Biochemist: The target is the bacterial large ribosomal subunit protein bL25: MSHQSYELKAEARERVGKGSARAARRNGKVPAVIYGEKEAPLAIALPYKELTMKIHGGGFMTTIATIDVDGKKIQVLPKDYQLDPVRDFTMHVDFLRVGKNTVVTVNVPVHFTNEEASPGIKRGGVLNIVRHEVEFTCPANSIPEFIEVDLTGSELGDSIHISAVKLPEGVTPTITDRDFTIATVAAPAGLKSDDAADEGGEEEAAEEGGEE

The starting minibinder is: SDEEMKRALQMLIATLNRAGKETWRRLRKNEGSRYLRRMLHRVENAVEPAVEAFEAHMKYVAAKAAQ

The predicted pose of the binder on its target:
Amino acid sequence: MSHQSYELKAEARERVGKGSARAARRNGKVPAVIYGEKEAPLAIALPYKELTMKIHGGGFMTTIATIDVDGKKIQVLPKDYQLDPVRDFTMHVDFLRVGKNTVVTVNVPVHFTNEEASPGIKRGGVLNIVRHEVEFTCPANSIPEFIEVDLTGSELGDSIHISAVKLPEGVTPTITDRDFTIATVAAPAGLKSDDAADEGGEEEAAEEGGEE
Amino acid sequence: SDEEMKRALQMLIATLNRAGKETWRRLRKNEGSRYLRRMLHRVENAVEPAVEAFEAHMKYVAAKAAQ
């Protein structure tokens, strides 16, 4: 259920601030704010159980939601949320209003494919993932669920930069002033050995071959 | 020595990579901790230039030895 739009019912909150937020939480609601589109911020309260299920269901930060505020439906993208660090209770969520022409920034997971076609990994190389998610600027209606990085032909010592990644139309990295590194293919680190490049002991890259 | 330092950095990077893969795998399934996710992004942003500099140096050294 990771990248489907959904609807939540919300109540407008008359007050903002810590006192109002605590009162909402005592009543089984999560305080939230809807902002953006050059409109005044709208304070709302969302049902705790439904919201928490969406947060834990995967893809929350990349999925457009429709929030029904007392009969008025607003399309939004979650931009931040706060959990109680001890019990993971949802404490607060910030939503950005989005329209069809809205451009947003999102962190998109990176998936690595074709490890079996990488000469470097076949020779015992280890995929060192430097960025597991990459921040992109894209239209709100074109948010990718993930970005694929094709490992075909990668050699020991190679660095895979954002420029080598095939990106969907309209999706551009937020960082544009450099060709930043996503991952490297390196010889396995070993104690007291400079020639451990052919050790075939690190296999963690195989678990990232999609959501198997 | 320089070789001991290279090995220590390689081990540090490998350790961060292994820990990072497991942590991110758990986060993708749960999306539960915004604090941890933000902290991981900060760590990755800080580590990325160091990893790239280290790999570029290792390529230079290997190319020099092959001459």

Structural biologist: All structures and effects here are computed predictions, with no binding measurements behind them.

Biochemist: Is the binder mutant N30E/E55Q predicted to be tighter or looser?

Structural biologist: Looser. Loop residue N30 has no steady contact, and E55 in helix 2 only grazes target S159 and T184. The mutant has no reliable pose, which those sparse contacts don't explain.

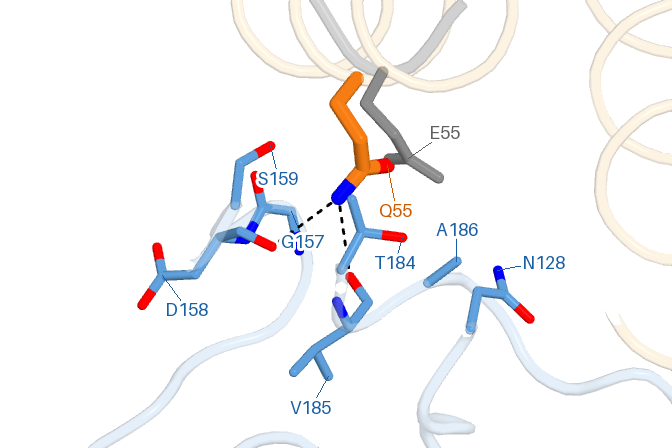
E55Q near target S159 and T184, with the old side chain gray, the new orange and target residues blue. Throughout, dashed lines are the polar contacts of just the one model drawn; the text follows the consensus of the predictions, so the two can differ.

Biochemist: Does E3A/E31A/R37H improve predicted affinity?

Structural biologist: No, it drops, and the pose becomes uncertain. E3 has no steady contact, but E31's backbone hydrogen-bonds to target Y81, and R37 forms a salt bridge with target E133. Mostly neutral histidine would replace that bridge poorly, though no substitution is isolated.

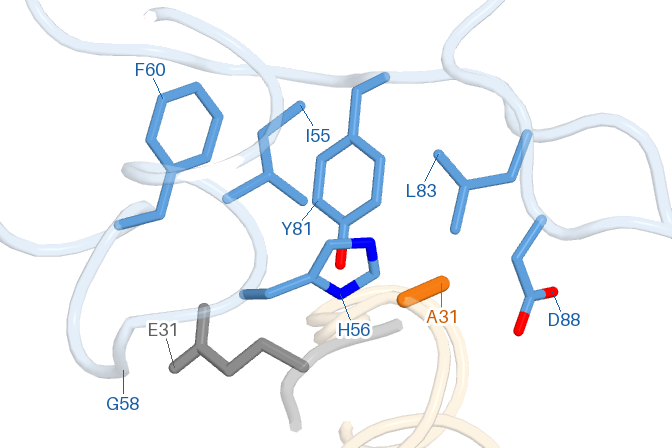
E31A, overlaid on the earlier pose, near target H56 and Y81.

Biochemist: Is I13V expected to bind more tightly?

Structural biologist: No, less tightly. I13 in helix 1 rests against target N128, and valine yields no dependable pose. That one extra carbon may help seat the helix.

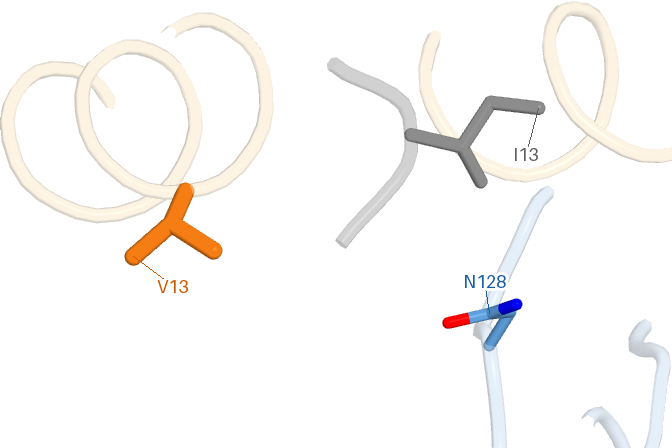
I13V, overlaid on the earlier pose, beside target N128.

Biochemist: Is P49G predicted to bind worse?

Structural biologist: No, far better, and it becomes the incumbent. Neither residue makes steady target contact. Proline distorts helices, so removing it may let helix 2 settle differently. The pose shifts: binder W24 gains packing against target P109, and L40 against target E133, although N17 and K21 lose hydrogen bonds to the target's L127 backbone.

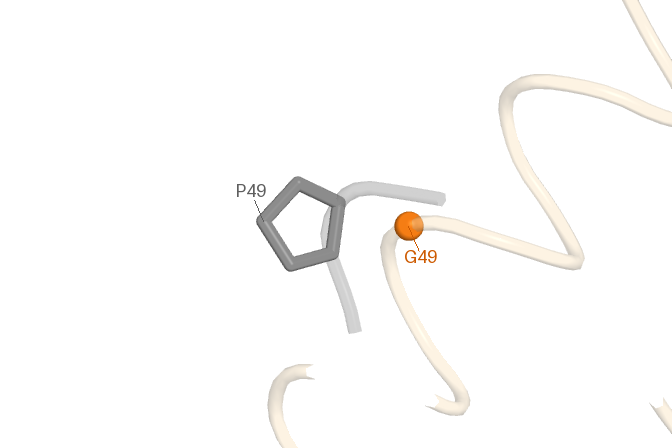
P49G, with no target residue close enough to draw.

Biochemist: Against that incumbent, is Q10R/G32E modelled as tighter or looser?

Structural biologist: Looser. Position 10 loses its packing against target A189, and loop position 32 its backbone hydrogen bond to target Y81. Neither charged replacement finds a steady partner, and in the shifted pose binder N17 releases the target's I129 backbone.

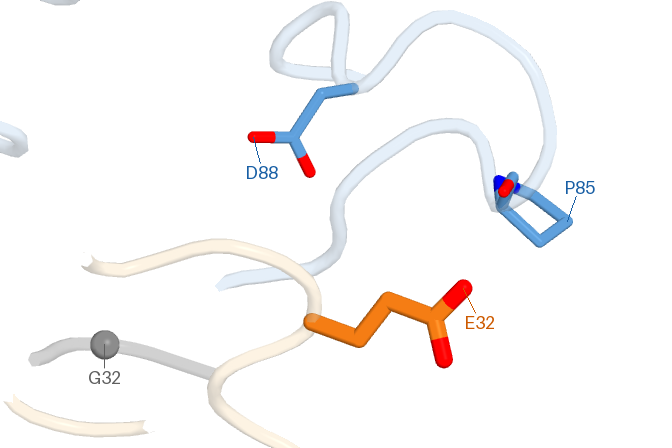
G32E near target P85 and D88, with the old binder overlaid on the new pose.

Biochemist: Does G32F/N45I raise predicted affinity?

Structural biologist: No, it falls sharply, with no trustworthy pose. N45 only brushes target R131, whereas G32 bonds to target Y81. Glycine may permit a loop shape that phenylalanine resists, but N45I could contribute too.

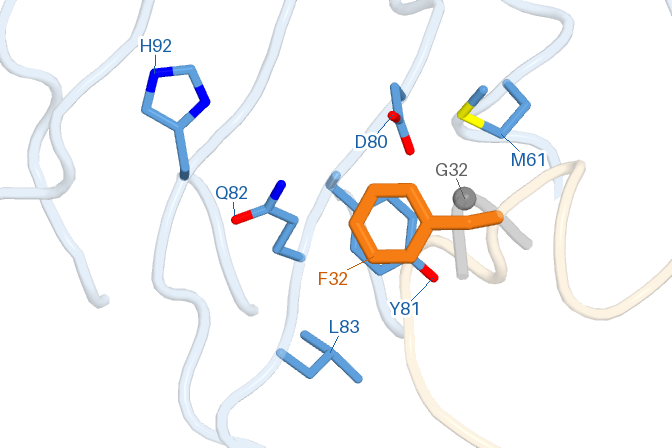
G32F, overlaid on the earlier pose, near target D80, Y81 and Q82.

Biochemist: Should S33L bind more tightly?

Structural biologist: No, far less tightly in the prediction, with no reliable pose. S33 hardly contacts target Y81, so lost contact explains little. The loop may need a small or polar residue just before helix 2.

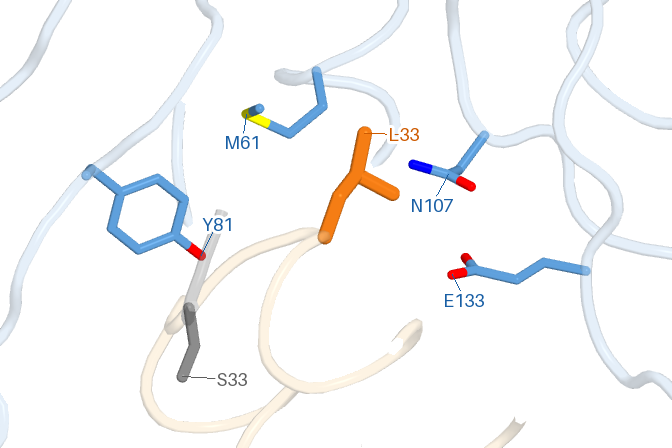
S33L, overlaid on the earlier pose, near target M61 and Y81.

Biochemist: Is Q10H/E48D expected to bind worse?

Structural biologist: Yes, worse. Binder E48 forms salt bridges with target R131 and R178. Aspartate keeps only the first, plus the packing against target V130, presumably because it is shorter. H10 also merely skims target A189, where glutamine packs.

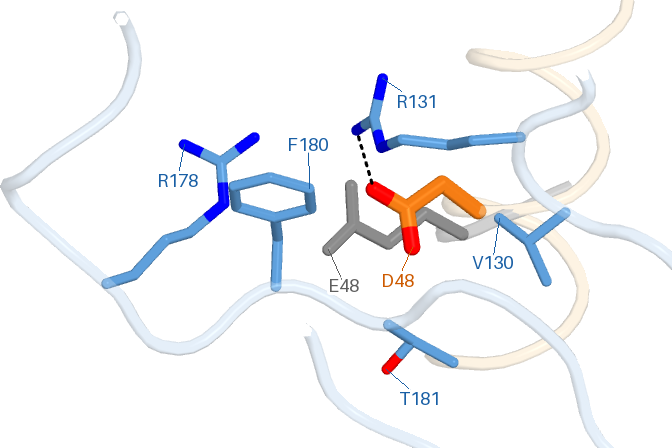
E48D beside target V130, R131 and R178.

Biochemist: Is E31D/H41D predicted to be tighter or looser?

Structural biologist: Much looser, and the pose is uncertain. In the incumbent, E31 hydrogen-bonds to the backbone of target G59, F60 and M61, and H41 to target E133. D31 may fall short, while D41 would put like charges together.

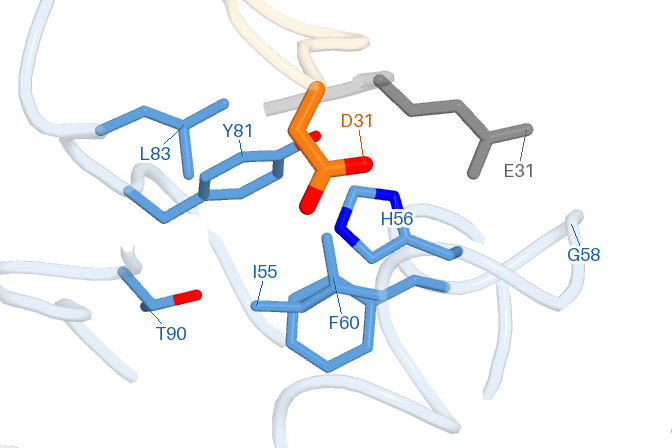
E31D, overlaid on the earlier pose, near target G58, F60 and Y81.

Biochemist: Does G32D/E55K improve computed affinity?

Structural biologist: No, it drops. K55 preserves the hydrogen bond to target S159, but D32 trades glycine's backbone bond to target Y81 for packing. As the pose shifts, binder N17 regains target L127 and L40 leaves target E133. Every mutant replacing G32 has fared worse, though each carries a second substitution.

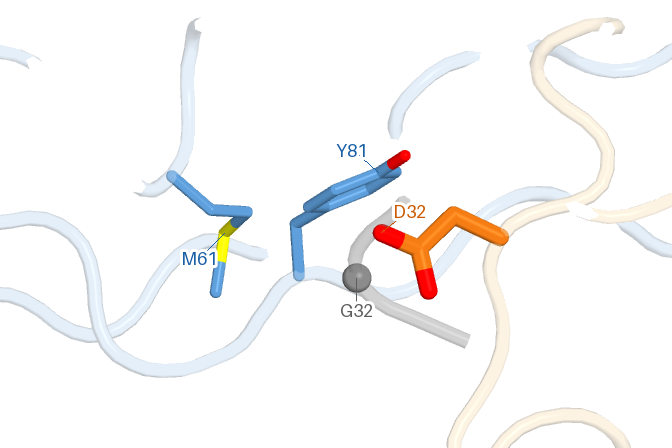
G32D near target M61 and Y81, with the old binder overlaid on the new pose.

Biochemist: Is Q10L/K21R/F54Y predicted to bind more tightly?

Structural biologist: Yes, more tightly, so all three carry forward. K21 only grazes target H132, whereas the longer arginine packs against target I129 and H132 and hydrogen-bonds to the L127 backbone. Binder N17 regains that backbone too. L10 keeps the packing against target A189, and position 54 still has no steady contact. R21 is the likeliest contributor, but it isn't isolated.

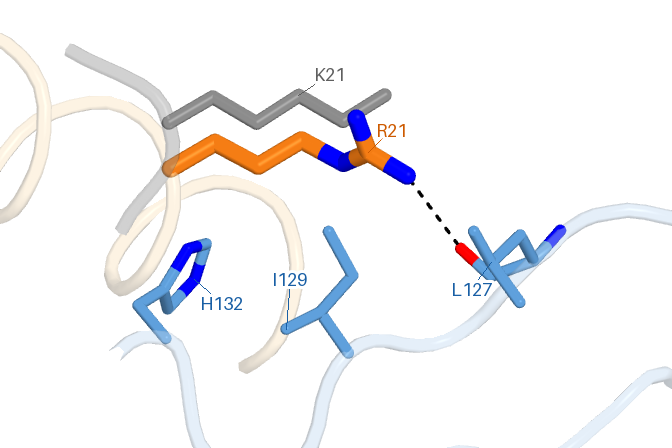
K21R beside target L127, I129 and H132.

Biochemist: Is E31P/V47L modelled as binding worse?

Structural biologist: No, better, making it the incumbent. Proline swaps a backbone hydrogen bond to target Y81 for packing against it, and may stiffen the loop. L47, like valine, meets target V130, perhaps with more hydrophobic surface. Binder N17 gains a hydrogen bond to target N128, while H41 loses its bond to target E133. So glutamate is not essential at 31.

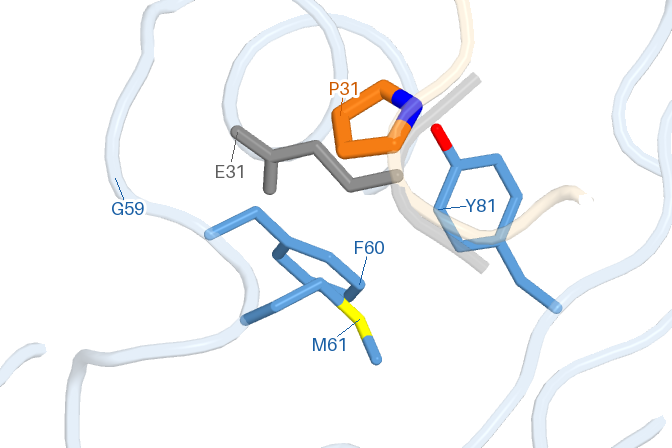
E31P near target G59, F60, M61 and Y81.

Biochemist: Is M11V/R25E expected to be tighter or looser?

Structural biologist: Neither; it roughly matches the incumbent, which stays. These helix 1 positions are peripheral: 11 goes from brushing target G190 to brushing L191, and 25 loses a faint contact with target E208. Binder R37 also stops packing against target N107.

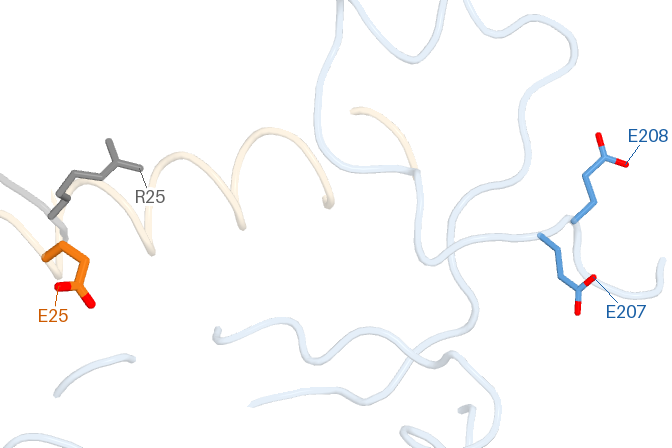
R25E near target E207 and E208.

Biochemist: Does L10Y/G20T/R37H improve predicted affinity?

Structural biologist: No, it drops steeply. Positions 10 and 20 remain marginal contacts, and H37 loses arginine's salt bridge with target E133 and packing against N107. The pose shifts: binder E44 gains a bond to target H132, but I13 leaves target N128 and N17 loses both bonds to the target backbone. Threonine's bulk at 20 might displace helix 1, though the cause is unresolved.

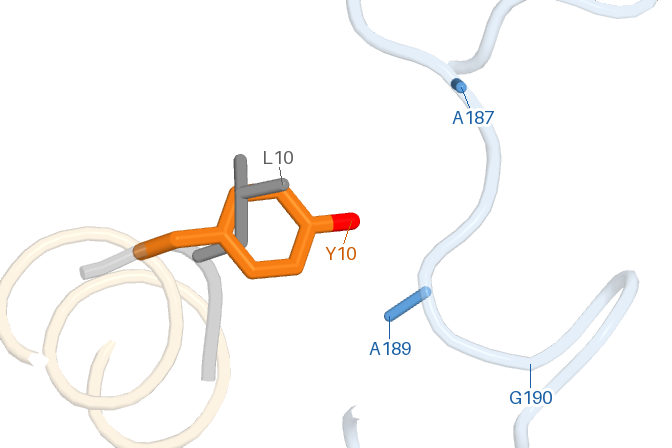
L10Y near target A187, A189 and G190.

Biochemist: Is R28Q/R37Q predicted to bind more tightly?

Structural biologist: Yes, more tightly, and both are kept. Q28 gives up only a faint contact with target E208. Q37 abandons target E133 and N107 and hydrogen-bonds to target Y81, so that salt bridge is dispensable. In the shifted pose, binder P31 moves from Y81 to target H56 and G58, and R34 bonds to the Y81 backbone. Binder N30 and E48 lose hydrogen bonds to target Y81 and T181, respectively.

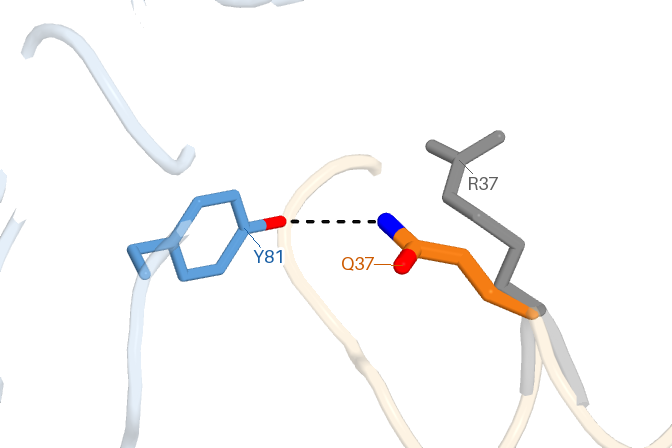
R37Q beside target Y81, with the old binder overlaid on the new pose.

Biochemist: Which design is best overall?

Structural biologist: That last mutant, with a confident interface and far better predicted binding than the start. It carries Q10L/K21R/R28Q/E31P/R37Q/V47L/P49G/F54Y: SDEEMKRALLMLIATLNRAGRETWRRLQKNPGSRYLQRMLHRVENALEGAVEAYEAHMKYVAAKAAQ

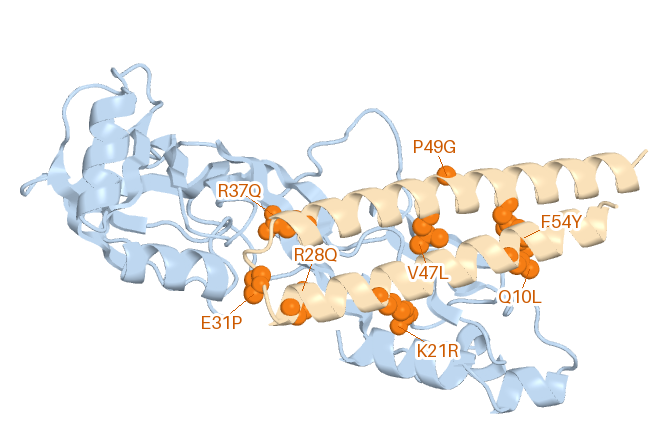
The final complex, with the target pale blue, the binder pale orange and substituted side chains as orange spheres.

Biochemist: What does this target want from a binder?

Structural biologist: The predictions favor a grip on target L127 through E133 from both helices. Helix 1 supplies isoleucine at 13 for packing, N17 and R21 for hydrogen bonds to the target backbone, and aromatic W24 against target P109, H132 and E133. Helix 2 supplies E44 to bond with target H132, hydrophobic L47 against target V130, and a full-length glutamate at 48 to reach target R131 and R178.

Around target Y81, they favor binder G32, a small polar S33 and hydrogen-bonding Q37, with R34 pairing with target D80 and P31 against target H56 and G58.

The single substitutions argue against proline at 49, valine at 13 and leucine at 33. Combined ones argue, less certainly, against replacing G32, histidine at 37 and aspartate at 31, 41 or 48.